# Mutating a nanobody against an Aeromonadaceae DUF2750 protein

The target, a DUF2750 domain-containing protein from Aeromonadaceae: MTDHTELHIPEKFITEVKDSGVLWGLQVEDEWVVCDSSDDDAVDVMPLWSSERAAKLLCCDEWKDYEPAAIPLDEFYDEWVNELHADGVLIGVEWDETLSGAEVEVMDFARALSHFE

The starting nanobody: QVQLVETGGGLVQPGGSLRLSCTASGFTFSHRTMNWVRQAPGKGLEWLSLISFYRNTISYADSVKGRFTISRDNAKNTLYLQMNSLQPDDTAVYFCARNGVLNQEPGLGALRHWGQGTQVTVSS

Predicted complex (target, then binder):
Amino acid sequence: MTDHTELHIPEKFITEVKDSGVLWGLQVEDEWVVCDSSDDDAVDVMPLWSSERAAKLLCCDEWKDYEPAAIPLDEFYDEWVNELHADGVLIGVEWDETLSGAEVEVMDFARALSHFE
Amino acid sequence: QVQLVETGGGLVQPGGSLRLSCTASGFTFSHRTMNWVRQAPGKGLEWLSLISFYRNTISYADSVKGRFTISRDNAKNTLYLQMNSLQPDDTAVYFCARNGVLNQEPGLGALRHWGQGTQVTVSS
Repeated sequence: MTDHTELHIPEKFITEVKDSGVLWGLQVEDEWVVCDSSDDDAVDVMPLWSSERAAKLLCCDEWKDYEPAAIPLDEFYDEWVNELHADGVLIGVEWDETLSGAEVEVMDFARALSHFE
Repeated sequence: QVQLVETGGGLVQPGGSLRLSCTASGFTFSHRTMNWVRQAPGKGLEWLSLISFYRNTISYADSVKGRFTISRDNAKNTLYLQMNSLQPDDTAVYFCARNGVLNQEPGLGALRHWGQGTQVTVSS
């Protein structure tokens, strides 16, 4: 069992998501950004951000046609967690312009969001 | 709880028409891609059609293109399938199904929630 401090999820990320009640991904039409894990190209990662502004910084180059799109936190718990877990999709946490950063298992990510004070 | 309930199945003669309905509850219907799938006796599942929530983009399997029409009424949380020029090999249980949150590609692999199905029988 791993808590959020071992997952390297910034406290600021958690605070912003809990305050706003939303997570941000990148979307065009009905397609979301999902990319290969830096550790294993057979594993998918869905990058998520704590704010629209943070996500918008990544809408450049190959992602220039994407837009930030909100995932309500209640919808995330009710539908996204189970489906991402079943598909083995990791969460990319607050990636910067290098398109790299923490990649965490969705169940651990969800646990960190629900338990962090 | 996601619930999908199909109605409108029955017995029709070859060349006839039938309209299926699928009533949805337990989720925001207008924000989800919806599908029709069928299973003929002794056969596997066959994906037939989808209608996306974004701009109501529509896709059909080659086997039904031109004969079947998918539509939706978001105010009534209802998905429809108008089936024309029915033939005996259209005999099947017809299911309404919803995509998951991530995969929106046509086909069975994207489907995460299913109705109980309604029987359509086309007598020769």

The site on the target was strongly acidic, with Glu29, Asp30 and Glu31 in a loop and Glu75, Glu79 and Glu83 on a helical stretch. It also held a hydrophobic patch made of Trp32, Val34, Met46, Trp80 and Leu84. The starting nanobody reached this surface with all three binding loops, CDR1 to CDR3, resting its Leu102 on the patch.

All structures and binding changes described here were computed, and none was measured in a laboratory. Numbering is sequential along each chain and follows no antibody scheme. Each mutant was made from the best nanobody so far, the incumbent, and compared with it.

1. With phenylalanine in place of Tyr54 in CDR2 and tyrosine in place of Gly100 in CDR3, predicted affinity was far lower. Tyr54 had rested against the target's Glu29, while Gly100 had only grazed its Glu83. The mutant could not be placed reliably on the target, and the loss of a hydroxyl at one position could not be separated from the added bulk at the other.

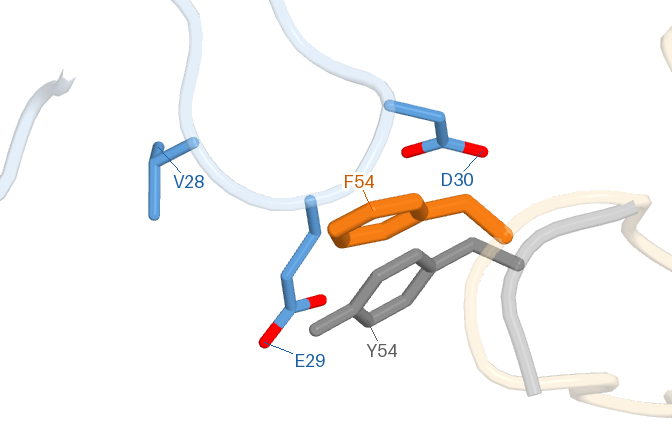
Phenylalanine (orange) in place of Tyr54 (gray), overlaid on the incumbent's pose, with target Val28, Glu29 and Asp30 in blue. Here and below, any dashes link polar atoms that lie close in one sampled model; the text counts only contacts that most of the models share.

2. Proline in place of Val101 in CDR3 was predicted to weaken binding severely. Valine had lain against the target's Trp80 and Glu83, and its backbone had hydrogen-bonded to Glu83. Proline lacks an amide hydrogen and restricts the backbone, either of which might explain why no dependable complex emerged.

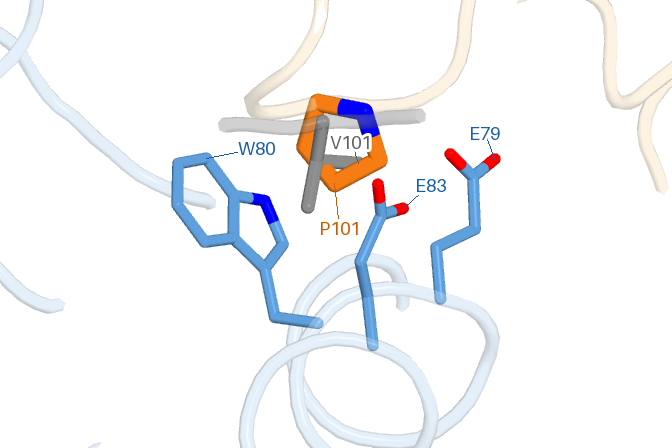
Proline in place of Val101, beside target Glu79, Trp80 and Glu83.

3. Computed binding went down sharply with tyrosine in place of Arg98 in CDR3. The arginine had formed a salt bridge with the target's Glu79, which a neutral ring cannot reproduce. The mutant's position was uncertain, but losing positive charge beside an acidic helix was a plausible cause.

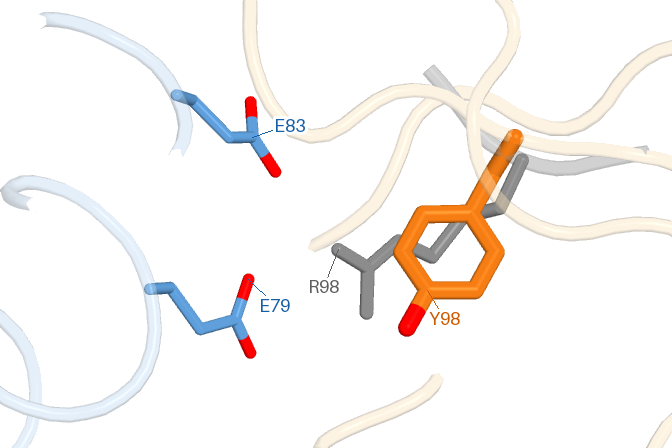
Tyrosine in place of Arg98, overlaid on the incumbent's pose, with target Glu79 and Glu83.

4. Lysine in place of Arg112 in CDR3 left predicted affinity about the same. Arginine had leaned on the target's Glu83 and paired with its Asp87, whereas lysine only brushed both. Those close contacts seemed dispensable, at least while the charge remained. The incumbent stayed.

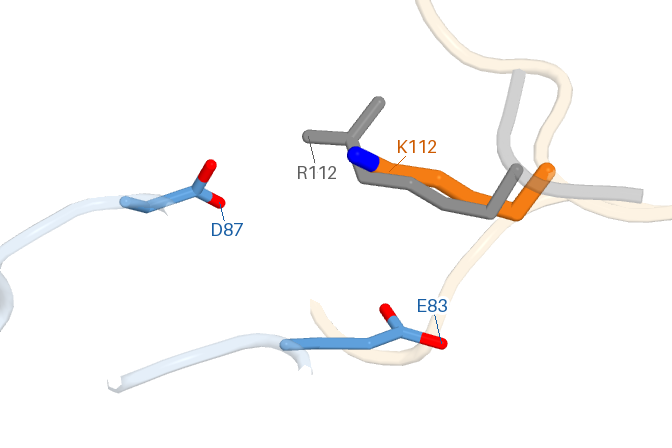
Lysine in place of Arg112, near target Glu83 and Asp87.

5. For asparagine in place of Gly100, the predicted effect was strongly negative. Glycine's faint contact with the target's Glu83 did not explain this, and the mutant gave no trustworthy complex. Here, as in the first mutant, CDR3 may have needed glycine's small size or backbone freedom.

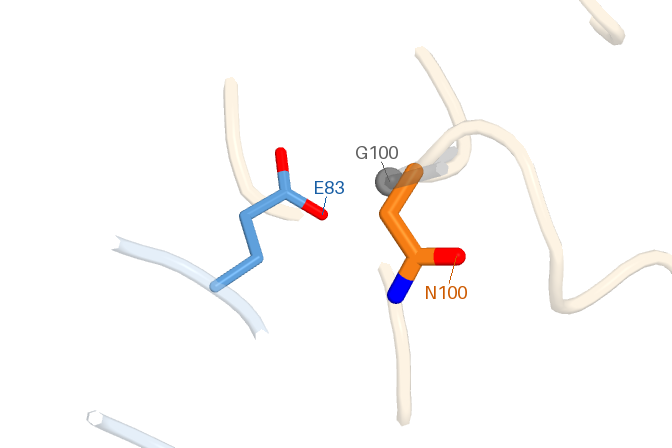
Asparagine in place of Gly100, overlaid on the incumbent's pose, with target Glu83.

6. Proline in place of Val101, together with threonine in place of Gln104 in CDR3, was predicted to impair binding greatly. Gln104 had touched the target's Asp30, and Val101 its Trp80 and Glu83, but the new contacts could not be established. Proline alone had caused a large drop, so this mutant said little about threonine.

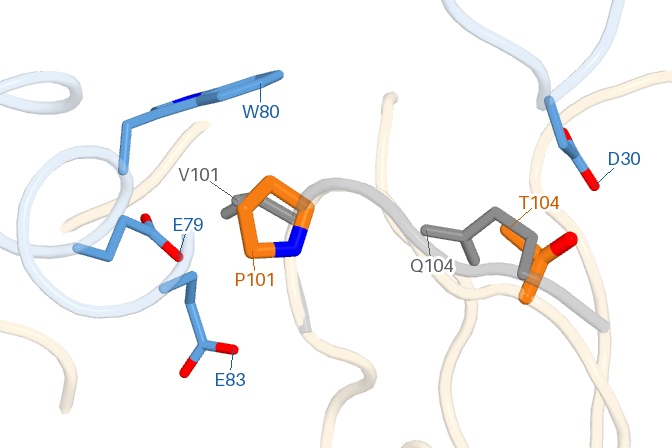
Proline in place of Val101 and threonine in place of Gln104, with target Asp30, Glu79, Trp80 and Glu83.

7. With tyrosine in place of Thr33 in CDR1, predicted affinity was far higher. Threonine had scarcely reached the target's Asp30, whereas the longer aromatic side chain settled against it. The nanobody also gained hydrogen bonds from Thr28 to target Glu79 and from His31 to target Glu75, while its Tyr54 left Glu29 and its Arg98 lost the bridge to Glu79. Filling the gap may have seated CDR1 better as a whole. This mutant became the incumbent.

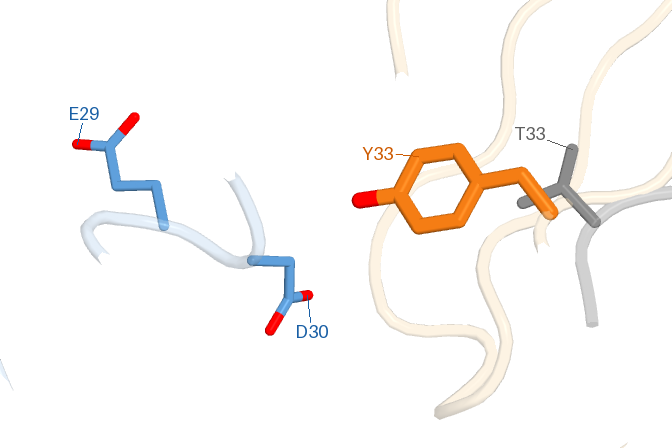
Tyrosine in place of Thr33, beside target Glu29 and Asp30.

8. Arginine in place of His31 and glutamate in place of Arg32, both in CDR1, sent computed binding down steeply. His31 had hydrogen-bonded to the target's Glu75, and Arg32 had formed salt bridges with its Glu75 and Glu79. No reliable arrangement was found for the mutant. Glutamate was probably repelled by those acids, although neither mutation was tested alone.

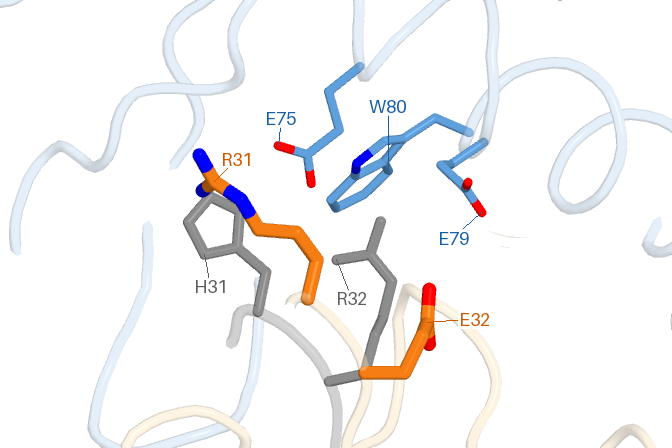
Arginine in place of His31 and glutamate in place of Arg32, with target Glu75, Glu79 and Trp80.

9. Proline in place of Val101, now alongside Tyr33, was again predicted to weaken binding, though less drastically. This time the complex could be examined: proline still met the target's Trp80 and Glu83, but the backbone hydrogen bond to Glu83 was gone, and CDR1 rearranged its contacts. This suggested that position 101 contributed through its backbone, which side-chain packing could not make up for.

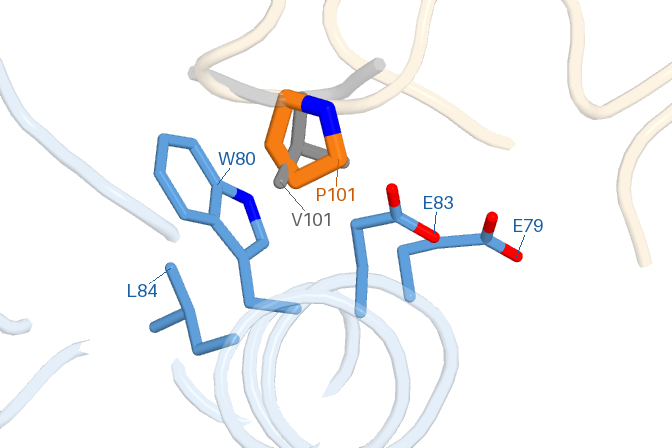
Proline in place of Val101, with target Glu79, Trp80, Glu83 and Leu84.

10. For asparagine in place of His31 with serine in place of Tyr54, the predicted effect was positive. Where histidine had engaged the target's Glu75, asparagine hydrogen-bonded to Gln27 and the Ala70 backbone and lay against Trp32. Tyr54 had hardly touched the target's Asp30, but Ser54 made a backbone hydrogen bond to it, and the nanobody's Ser52 gained a bond to it too. Meanwhile Thr28 switched from target Glu79 to Glu75, and Arg98 lost a bridge to target Glu83. Smaller polar residues seemed to allow a closer fit, and both were carried forward with the credit shared.

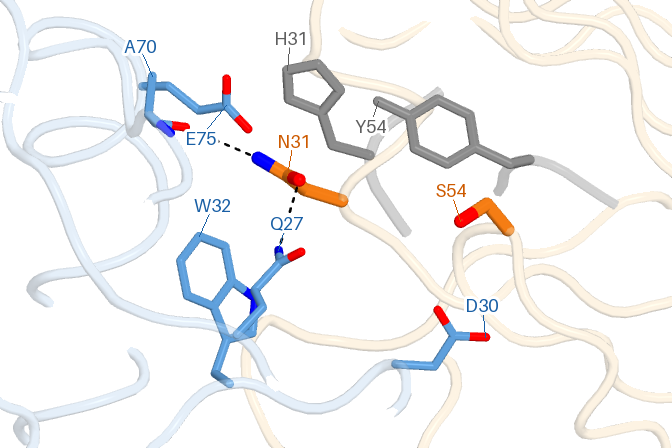
Asparagine in place of His31 and serine in place of Tyr54, with target Gln27, Asp30, Trp32, Ala70 and Glu75.

11. Tyrosine in place of Arg32 was predicted to improve binding. A salt bridge with the target's Glu79 gave way to hydrogen bonds with its Glu75 and Trp80, plus packing against Glu75. Elsewhere, the nanobody's Val101 and Leu102 added packing on the helix, and its Asn56 gained a bond to target Asp30 as Arg55 lost one. Position 32 apparently needed no positive charge if a polar ring could both pack and bond there. The mutation was kept.

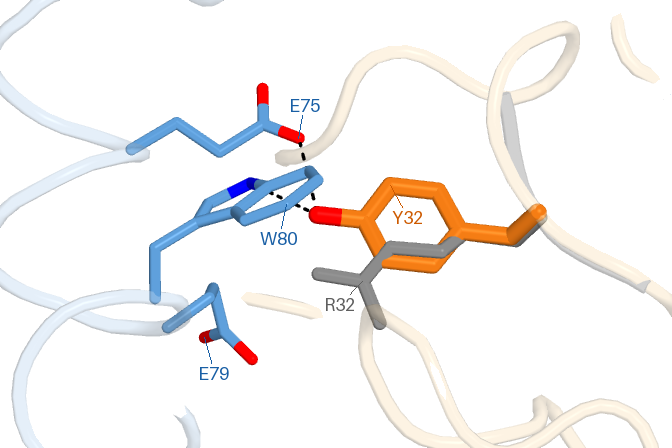
Tyrosine in place of Arg32, beside target Glu75, Glu79 and Trp80.

12. When tyrosine in place of Arg98 was tried on this incumbent, predicted affinity was once more far lower. Arginine had again been paired with the target's Glu79, and without it the nanobody had no well-defined placement. The gains in the other loops had evidently not made this arginine expendable.

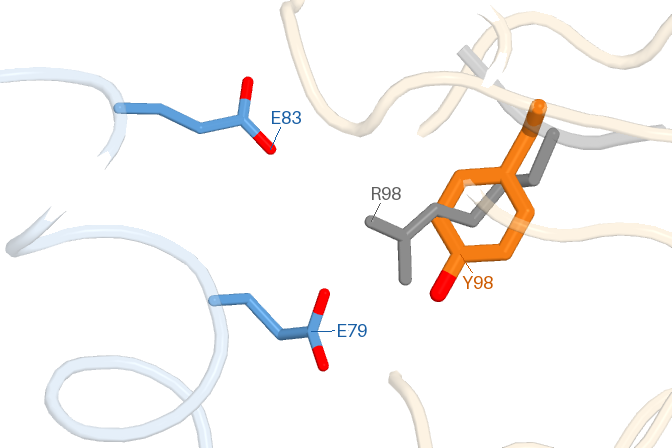
Tyrosine in place of Arg98, superimposed on the incumbent's pose, near target Glu79 and Glu83.

13. With leucine in place of Asn56 in CDR2 and threonine in place of Gln104, computed binding went up. Leucine gave up a side-chain hydrogen bond to the target's Asp30 but kept the backbone one and extended its packing to Glu29. Threonine met the target's Glu31, where glutamine had lacked a lasting contact. The nanobody's Arg55, Arg98 and Leu102 also gained contacts with target Asp30, Glu83 and Met46, respectively. Glutamates offer nonpolar carbons as well as charge, which may explain the fit. Both mutations entered the incumbent, their separate effects unknown.

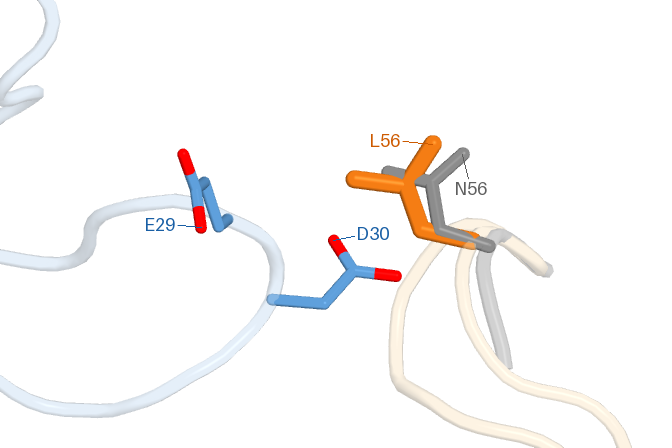
Leucine in place of Asn56, beside target Glu29 and Asp30.

14. Aspartate in place of Ser52 and leucine in place of Phe53, both in CDR2, were predicted to impair binding severely. Serine's hydrogen bond to the target's Asp30 was replaced by a close approach of two negative charges. Phenylalanine had spanned the target's Gln27, Asp30, Glu31 and Trp32, while leucine reached only Asp30. The nanobody's Leu56 lost contacts too. Repulsion and reduced packing could each have contributed.

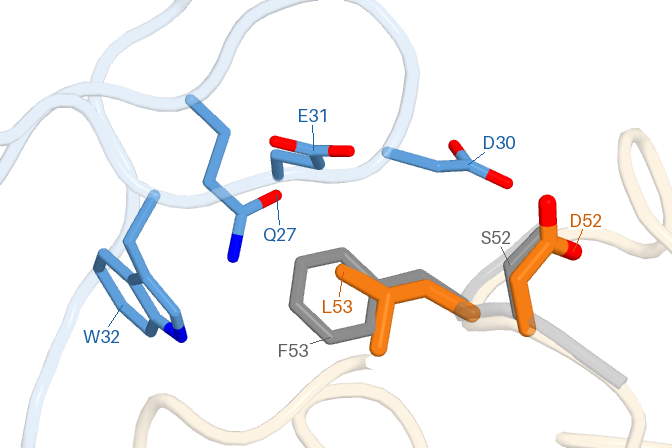
Aspartate in place of Ser52 and leucine in place of Phe53, with target Gln27, Asp30, Glu31 and Trp32.

15. Tyrosine in place of Ser54, a return to the starting residue, had a strongly negative predicted effect. Serine had bonded to the target's Asp30 through both backbone and side chain. In the mutant the nanobody shifted, bringing tyrosine to the target's Tyr77 and Asp78 and breaking the bridge from Arg98 to target Glu83. The ring was probably too large for the close fit CDR2 had adopted around Asp30.

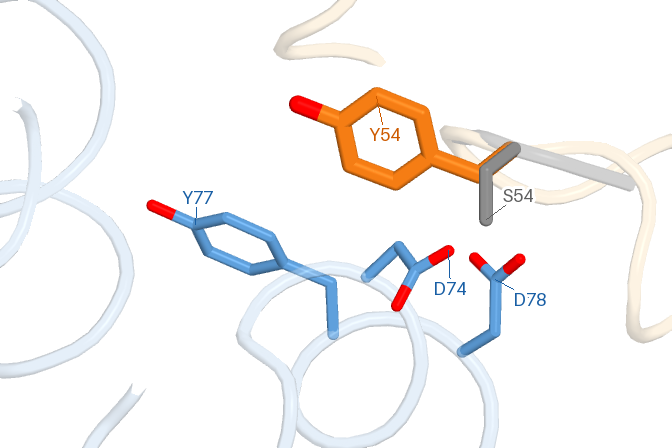
Tyrosine in place of Ser54, with the incumbent overlaid on the mutant's pose, near target Asp74, Tyr77 and Asp78.

16. Computed binding went far down with tryptophan in place of Ser54 and serine in place of Arg98. The old residues had supplied hydrogen bonds to the target's Asp30 and salt bridges to its Glu79 and Glu83, and the mutant yielded no credible complex. Either mutation might have been enough, given the earlier single mutants at these positions.

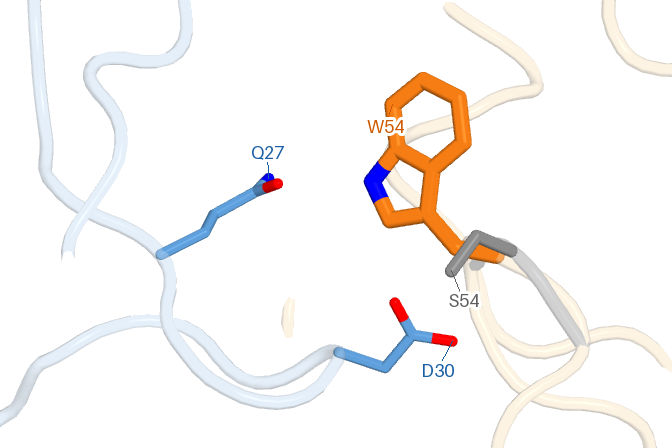
Tryptophan in place of Ser54, overlaid on the incumbent's pose, with target Gln27 and Asp30.

The best design overall was mutant 13: QVQLVETGGGLVQPGGSLRLSCTASGFTFSNYYMNWVRQAPGKGLEWLSLISFSRLTISYADSVKGRFTISRDNAKNTLYLQMNSLQPDDTAVYFCARNGVLNTEPGLGALRHWGQGTQVTVSS

It differed from the start by carrying Asn31, Tyr32, Tyr33, Ser54, Leu56 and Thr104. Its predicted affinity was far higher than the starting nanobody's, and its interface was modelled with confidence.

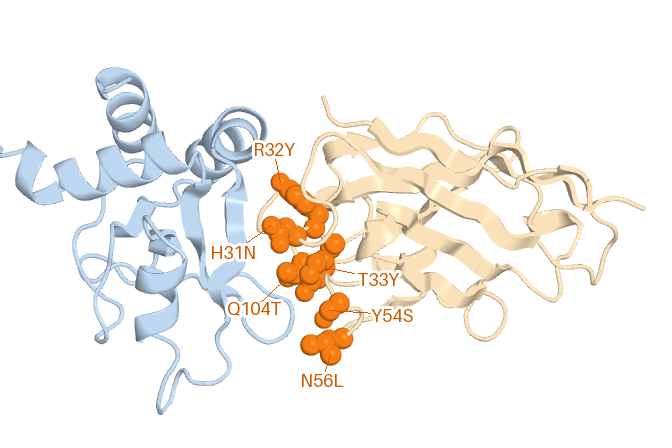
The final complex, with the target pale blue, the nanobody pale orange and the side chains that differ from the start as orange spheres.

Against this target, the predictions favored a binder that surrounded Asp30 in the acidic loop with hydrogen bonds and close packing. On the nanobody, that meant small hydroxyl side chains at 52 and 54, backbone bonds from 54 to 56, and aromatic rings at 33 and 53, with Leu56 and Thr104 against the flanking glutamates. In CDR1, neutral hydrogen-bonding residues were favored: Thr28 and Tyr32 for the target's Glu75, and Asn31 for its Gln27 and Ala70.

In CDR3, the predictions favored arginine at 98 facing the target's Glu79 and Glu83, glycine at 100, and hydrophobic side chains at 101 and 102 around the target's Trp80, though Leu102 was never varied. Position 112 accepted either arginine or lysine. The changes they argued against were proline at 101, a bulky ring at 54, a larger residue at 100 and loss of Arg98. On the weaker evidence of paired mutations, they also disfavored losing the ring at 53 and placing an acid at 32 or 52, next to the target's own negative charges.